Walking a nanobody across a MarR-family regulator, substitution by substitution

The target was a MarR family transcriptional regulator from Nocardia, possibly a single domain of it. Proteins of this family bind DNA and control the expression of genes. The binder was a nanobody, a single antibody domain that makes most of its contacts through three loops, CDR1 to CDR3. Both the structures and the outcomes described here were computed by a structure prediction model; no assay was run. Residues are numbered sequentially along each chain as shown, not by an antibody scheme.

Target sequence: MAFTESEAKVLGALSNLDPTEALAVRQLCRATRLPETSIHRALLRLSRTGLAMGTLQGPARWRCTNRGRLAITRPVYREYAGTRP

Starting nanobody sequence: QVQLVESGGGLVQVGGSLRLSCVVSGSDIDYGILGWYRQAPGKRREMVADISRGFPPEYAGSVKGRFTISRDNAKKTSYLQMNNVKPEDTGVYYCRLLLYRAYWGQGTQVTVSS

Predicted complex (target, then binder):
């Protein structure tokens, strides 16, 4: 099943983080330019499918899982891959 | 197209200061997460600092208290003020703009001489 645009944007942002980084929901809103409700909905679906997970420290922060990183590397999602130095 | 160009790198003596700049074109910087990363030879790239609207800047522990990240939205520029530099600060410094994907600059070399 293909990702919705919101899911692809959220997973794209998370998959471009360094391994130790995690983002708060409001940071995801700014990075993706999506409203908070869309972020919550996307994270719920990505979390249920094992592609993203929340942290336990302080306000909830989110990161991409290994499965999520692999899922976003499919050619159809090429626009969500970052540039590399 | 979004482009990031770093400048301000060079040779600096231990204990000295240096200011790096990153000019962004092709996007505003009011949204997204601006950051600075560095990579020493033979090591993985590591986060140095990031800043996003509505949040305090975050820093790697090794630079906290010595480096300051800031932004100037009118100039579409991110800055990294490096004070009291140490030999371990030597490396290539990259700026990043994180949107739904990451955009990276090509990097600027910082060399700390003793």
């Amino acid at each position: 099943m293909a990702f919705t645009e919101s899911e692809a944007k959220v997973l794209g942002a998370l998959s471009n983080l360094d391994p130790t980084e995690a983002l708060a929901v409001r940071q995801l809103c700014r990075a993706t330019r999506l409203p908070e409700t869309s972020i919550h909905r996307a994270l719920l679906r990505l979390s249920r499918t094992g592609l993203a997970m929340g942290t336990l420290q302080g306000p909830a922060r989110w990161r991409c899982t290994n499965r999520g990183r692999l899922a976003i590397t499919r050619p159809v999602y090429r626009e969500y891959a970052g540039t590399r130095p | 197209q979004v482009q990031l160009v770093e400048s301000g790198g060079g040779l600096v003596q231990v204990g000295g200061s240096l200011r790096l700049s990153c000019v962004v074109s092709g996007s505003d910087i009011d949204y997204g997460i601006l950051g600075w990363y560095r990579q020493a030879p033979g090591k993985r790239r590591e986060m140095v600092a990031d800043i996003s609207r509505g949040f305090p800047p975050e820093y790697a522990g090794s630079v906290k208290g010595r480096f300051t990240i800031s932004r100037d939205n009118a100039k579409k520029t991110s800055y990294l003020q490096m004070n009291n530099v140490k030999p371990e600060d030597t490396g290539v410094y990259y700026c990043r703009l994180l949107l739904y994907r990451a955009y990276w600059g090509q990097g600027t070399q910082v060399t700390v001489s003793s």

In the starting model, all three loops and part of the framework touched the target. In CDR1, binder Y31 packed against target R33, and I33 lay on L23 and Q27. In CDR2, F55 covered A24, R26 and Q27, while E58 formed a salt bridge with R61. In CDR3, R96 paired with target E21, Y100 rested on K9 and Y80, and R101 hydrogen-bonded to the backbone of E79 and A81. From the framework, R45 formed a salt bridge with D18. This nanobody was the first parent sequence. A variant took over as parent only when it was predicted to bind better; otherwise the parent stayed in place.

The first variant combined L98F and L99P, neighbors in CDR3. It gave a large predicted loss. In the parent sequence both leucines made only light contacts, L98 with a group including A13, L23 and A31, and L99 with A13 and A31. The model could not place the variant reliably, so its contacts cannot be read. One possible reason is that proline restricts the backbone and disturbed the loop.

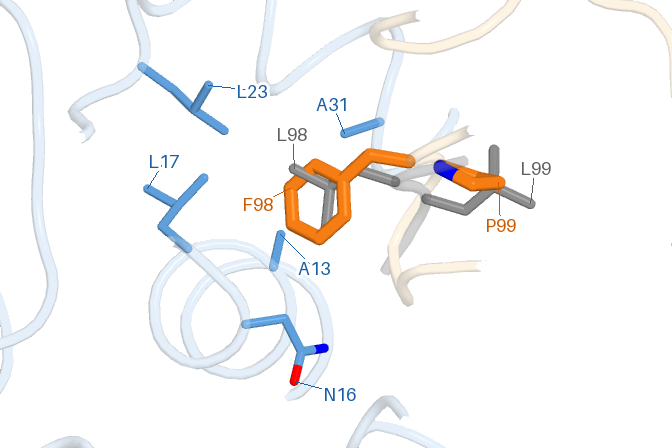
L98F and L99P, with target residues A13, N16, L17, L23 and A31; the old side chains are gray, the new ones orange and the target's residues blue. Dashes in these pictures mark polar contacts in a single prediction; the text counts only contacts that most of the models share.

The next variant carried R101K and Y103F, also in CDR3. Predicted affinity decreased sharply. R101 had hydrogen-bonded to the backbone of target E79 and A81; K101 kept only the bond to A81, though it still packed on Y80 and A81. F103 actually touched T83 more firmly than Y103 had. Lysine keeps the positive charge, but its smaller charged group probably could not replace all of arginine's hydrogen bonding.

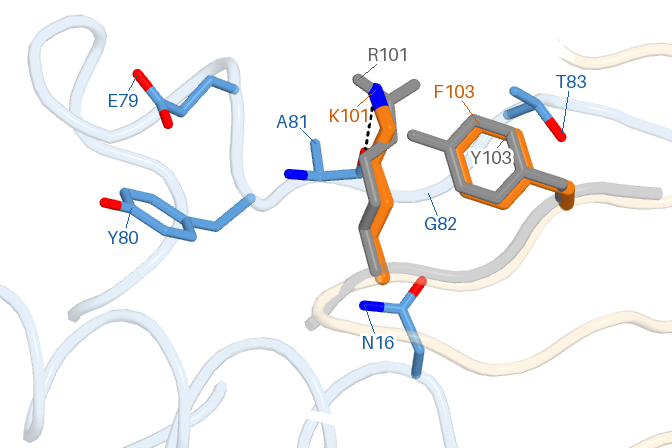
R101K and Y103F beside target residues N16, E79, Y80, A81, G82 and T83.

S52T in CDR2 was then joined with Y100P in CDR3. The modelled interaction got stronger, and this variant became the parent sequence. S52 had hardly met the target, whereas T52 hydrogen-bonded to Q27 and packed on Q27 and R30. P100 gave up Y100's contact with K9 and its backbone bond with A13, but packed on A13 and Y80 and gained a backbone hydrogen bond to N16. L98 and L99 now both lay on A31, while R101 lost its bond to the A81 backbone. Threonine's extra methyl group may have helped at position 52, but the two substitutions were not tested apart.

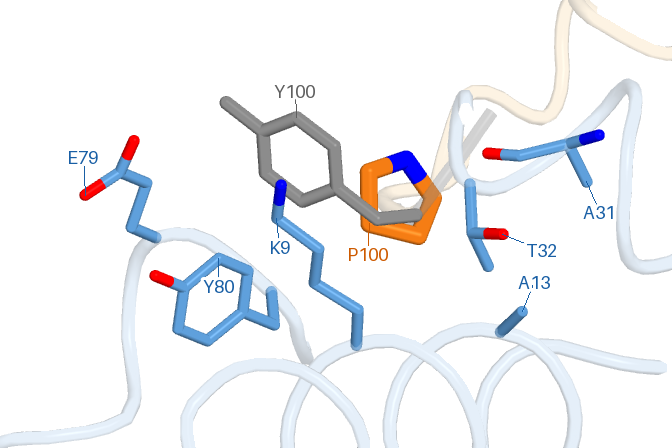
Y100P with target residues K9, A13, A31, T32, E79 and Y80.

On this new parent sequence, Y31L was paired with L98Q. The result was a large predicted loss. Y31 had been packing on target R30 and R33, and L98 on A31. No dependable placement came out for the variant, so the cause is uncertain; leucine lacks the aromatic ring that tyrosine had laid against the two arginines, which may have mattered.

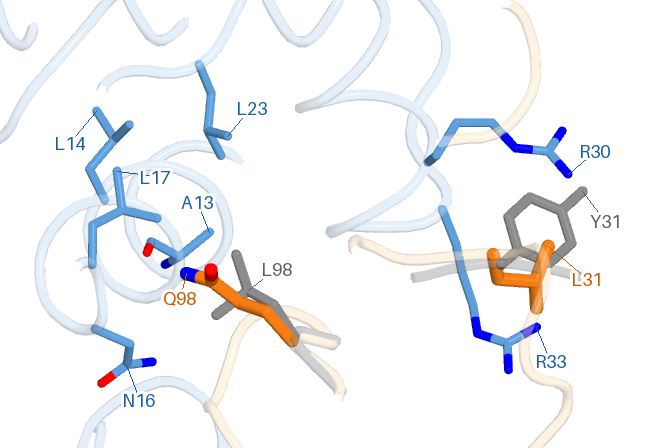
Y31L and L98Q laid onto the parent's pose, near target residues A13, L14, N16, L17, L23, R30 and R33.

I33Y in CDR1 and R96H in CDR3 came together next, and the modelled interaction got much weaker. I33 had been packing on L23, Q27 and A31, and R96 had held its salt bridge with E21. Again the model settled on no clear arrangement. Histidine is less reliably charged than arginine, so a weakened pairing with E21 is a plausible contributor.

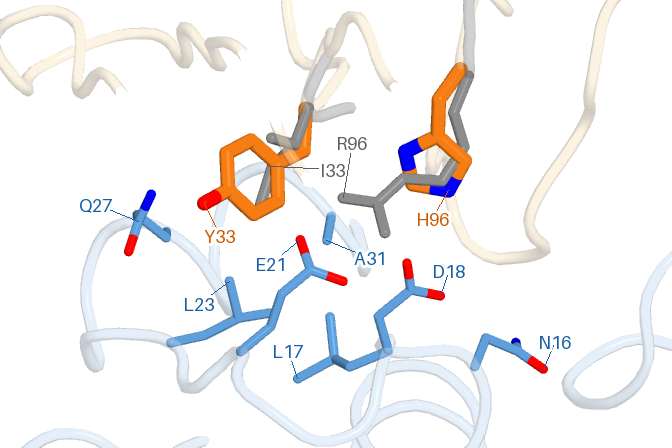
I33Y and R96H laid onto the parent's pose, near target residues N16, L17, D18, E21, L23, Q27 and A31.

Y31R and R53K put two basic side chains near the target's own arginines. This variant showed a clear predicted loss, though not one of the largest. R31 still packed on R33, but with like charges close together, and it no longer packed on R30. K53 repeated R53's contacts with R30. The backbone bond between G32 and R30 disappeared, as did L99's packing on A31. Repulsion between R31 and R33 probably contributed.

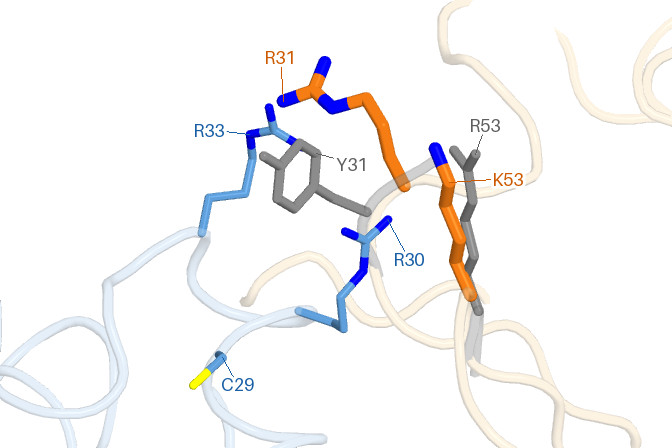
Y31R and R53K with target residues C29, R30 and R33.

D30L and T52N altered CDR1 and CDR2 together. Predicted affinity decreased greatly. L30 kept the backbone hydrogen bond that D30 had made to R30, so that contact was not the difference. N52, however, only grazed Q27 and R30, where T52 had bonded to Q27 and packed on both. Asparagine has no methyl group to rest there, which may explain the thinner contact.

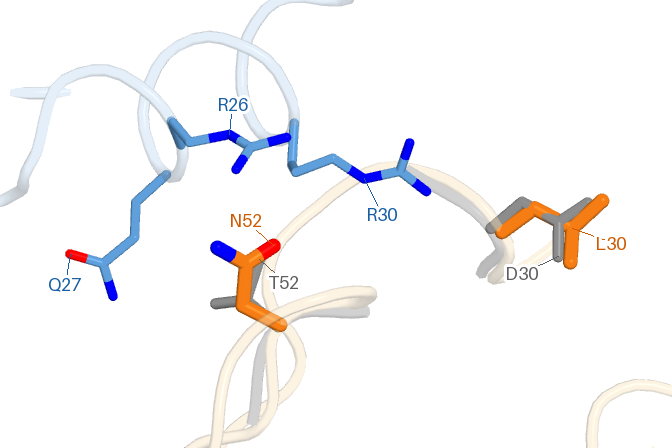
D30L and T52N with target residues R26, Q27 and R30.

T52F was tried with E58D, both in CDR2. A large predicted loss followed. The parent's T52 had bonded to Q27, and E58 had paired with R61. The variant had no trustworthy pose to compare. Phenylalanine cannot make a side-chain hydrogen bond to Q27, which may be part of the answer.

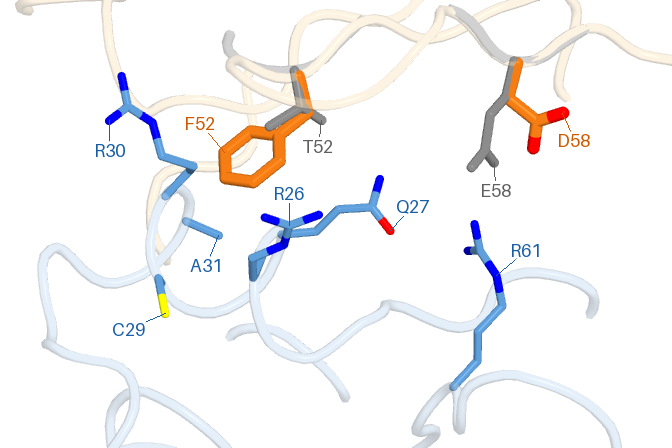
T52F and E58D laid onto the parent's pose, near target residues R26, Q27, C29, R30, A31 and R61.

I33N and E58K replaced a greasy side chain with a polar one and a negative charge with a positive one. The modelled interaction weakened severely, and the model found no firm position for the variant. In the parent sequence, I33 had covered L23, Q27 and A31, and E58 had paired with R61. Lysine at 58 would be expected to repel that arginine rather than attract it.

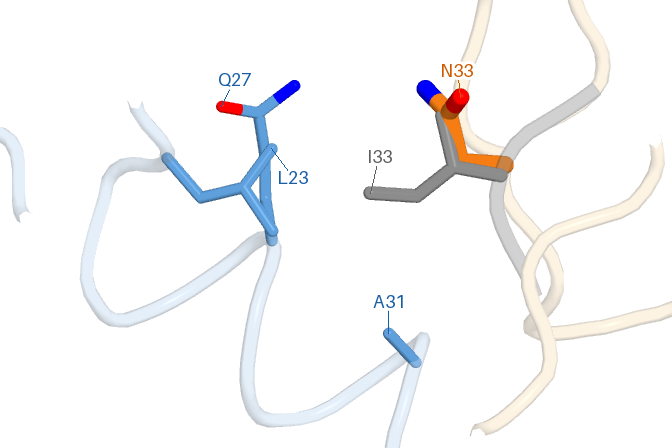
I33N laid onto the parent's pose, near target residues L23, Q27 and A31.

L99Y and R101E both fell in CDR3, and together they brought a large predicted loss. Y99 hydrogen-bonded to R33 and packed on it, but lost A31. E101 only brushed N16, E79 and G82, where R101 had packed on E79, Y80 and A81. P100 also came away from Y80, and a new backbone bond from M47 to D18 did not make up for this. A negative charge near E79 is a likely handicap.

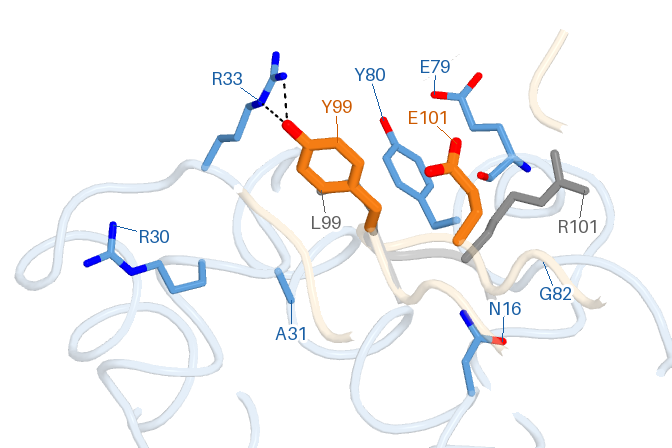
L99Y and R101E with target residues N16, R30, A31, R33, E79, Y80 and G82.

D30S and G32Y changed two neighbors in CDR1. Predicted affinity fell steeply. S30 lost the backbone bond to R30, and Y32 lost the one G32 had shared with the same residue. Y32 did pack on A31 and R33, but I33 and L99 both left A31, and L99 left R33 as well. The bulky tyrosine probably pushed in where glycine had allowed a close approach.

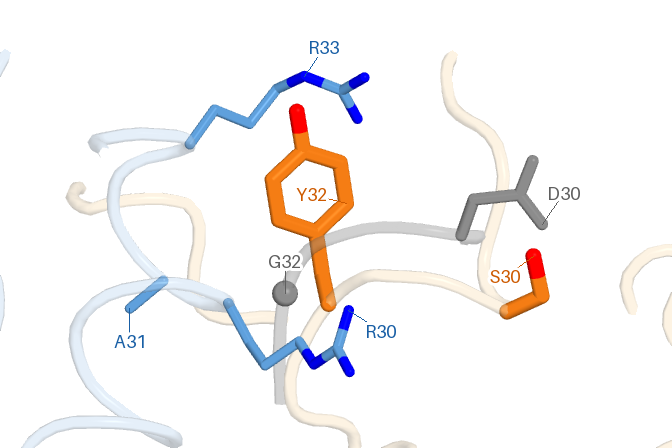
D30S and G32Y with target residues R30, A31 and R33.

I33F and L98V kept both positions hydrophobic and changed only their size and shape. The outcome was another large predicted loss. I33 had packed on L23, Q27 and A31, and L98 on A31, but no steady pose emerged for the variant. Since the chemistry was similar, a poorer fit from the larger ring, the shorter valine or both is a reasonable guess.

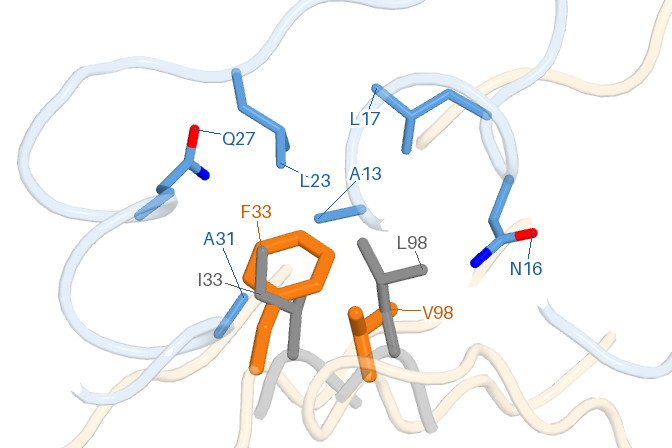
I33F and L98V with target residues A13, N16, L17, L23, Q27 and A31.

Y31N and T52Y together touched the region around R30 from two loops. The modelled interaction became far weaker. Y31 had packed on R30 and R33, and T52 on Q27 and R30; the variant could not be placed with confidence. Asparagine has no ring to lay against the arginines, a possible reason for the drop.

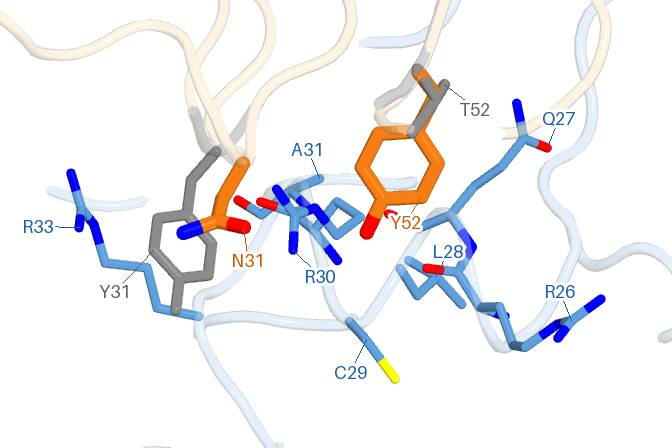
Y31N and T52Y laid onto the parent's pose, near target residues R26, Q27, L28, C29, R30, A31 and R33.

I33H was combined with R53Q. There was a clear predicted loss, smaller than most before it. H33 still packed on L23 and Q27 but no longer on A31. Q53 kept its packing on R30 and removed the like charge there, yet the variant did not benefit overall. Histidine is more polar than isoleucine and probably suited this greasy spot less well.

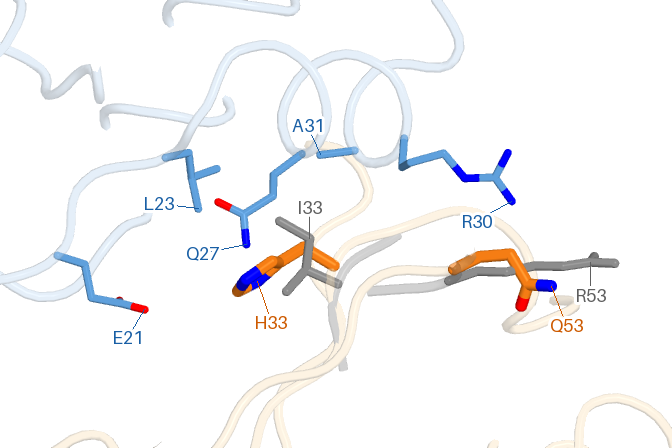
I33H and R53Q with target residues E21, L23, Q27, R30 and A31.

D28E in CDR1 and R101V in CDR3 also produced a clear predicted loss. D28 had only skimmed R33, and E28 made no steady contact. V101 still packed on Y80 but lost E79 and A81. P100 exchanged its bond to N16 and its packing on Y80 for packing on T32, while A102 gained a backbone bond to N16. Valine is shorter than arginine and probably could not cover the same surface.

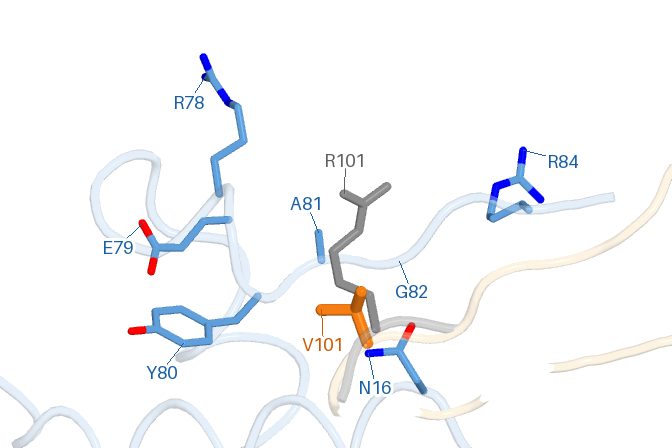
R101V with target residues N16, R78, E79, Y80, A81, G82 and R84.

D28P was tried with L99W, and predicted affinity dropped sharply. D28 had made little contact, but L99 had packed on A31 and R33. The model offered no reliable pose, so the contacts do not settle the cause; tryptophan's bulk may have been too much for L99's place.

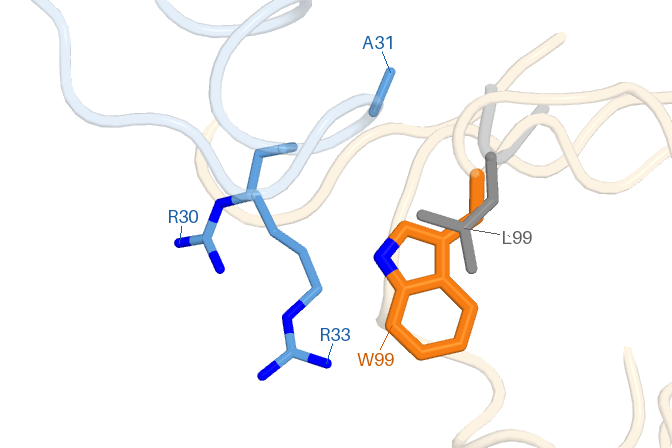
L99W with target residues R30, A31 and R33.

Y31W in CDR1 was joined with F55L in CDR2. This brought a predicted gain, and the variant became the parent sequence. W31 packed on the same two residues as Y31, R30 and R33. L55 packed on R26 and Q27, where F55 had been touching only R26. L99 lost its contact with R33. Tryptophan's larger aromatic surface may suit the arginines better, but the pair was never separated.

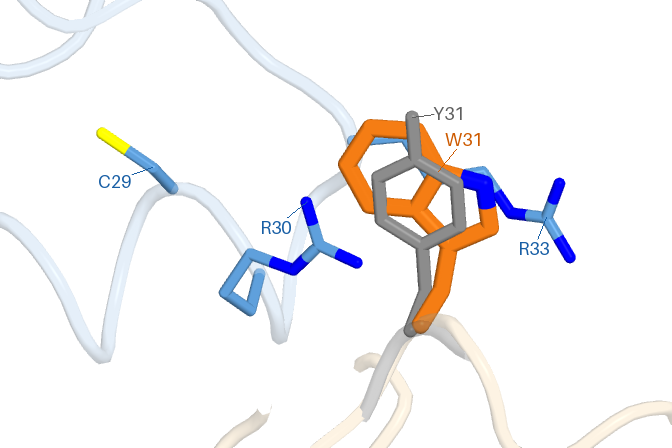
Y31W with target residues C29, R30 and R33.

That variant was the overall best: the starting nanobody with S52T, Y100P, Y31W and F55L. Its predicted gain over the start was large, and its modelled interface was confident.

Final nanobody sequence: QVQLVESGGGLVQVGGSLRLSCVVSGSDIDWGILGWYRQAPGKRREMVADITRGLPPEYAGSVKGRFTISRDNAKKTSYLQMNNVKPEDTGVYYCRLLLPRAYWGQGTQVTVSS

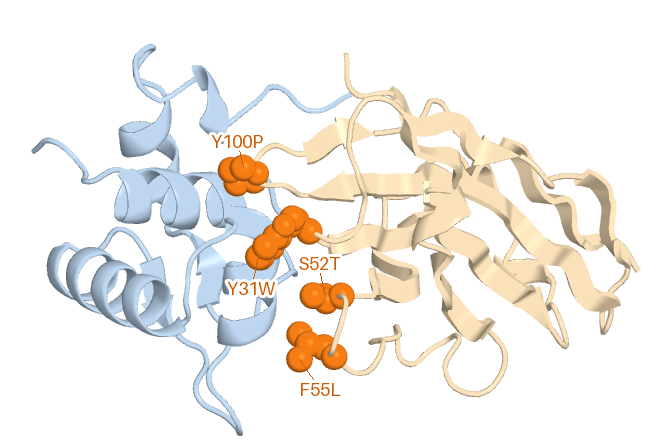
The whole final complex, with the target pale blue, the binder pale orange and the side chains that differ from the start shown as orange spheres.

What this target wants, as far as the predictions go, is a binder that matches a mixed surface. Every variant changed two residues, so each lesson about a single position is tentative. At 31, facing R30 and R33, the predictions favor a large aromatic side chain; leucine, asparagine and arginine all appeared in losing variants. At 33, over L23, Q27 and A31, they favor isoleucine, since both polar and aromatic replacements came with losses. Position 52 seems to want something small that can pack on Q27 and R30, and threonine did best; its bond to Q27 no longer appeared in the final model, so the packing may matter more. Leucine at 55 is favored only as part of a winning pair, as is proline at 100.

Charge should be matched across the interface: R45 with D18, R96 with E21, and E58 with R61. R45 was never varied, but changes at 96 and 58 accompanied large losses. At 101, arginine is favored for its long reach over E79, Y80 and A81; lysine, glutamate and valine all came with losses. Leucines at 98 and 99 appear to suit A31, and glycine at 32 allows a backbone bond to R30. What to avoid, on these predictions, is added positive charge facing the target's arginines, negative charge near E79, and bulk at 32 or 99. Position 53 remains open, because its substitutions were always tested beside a change at 31 or 33.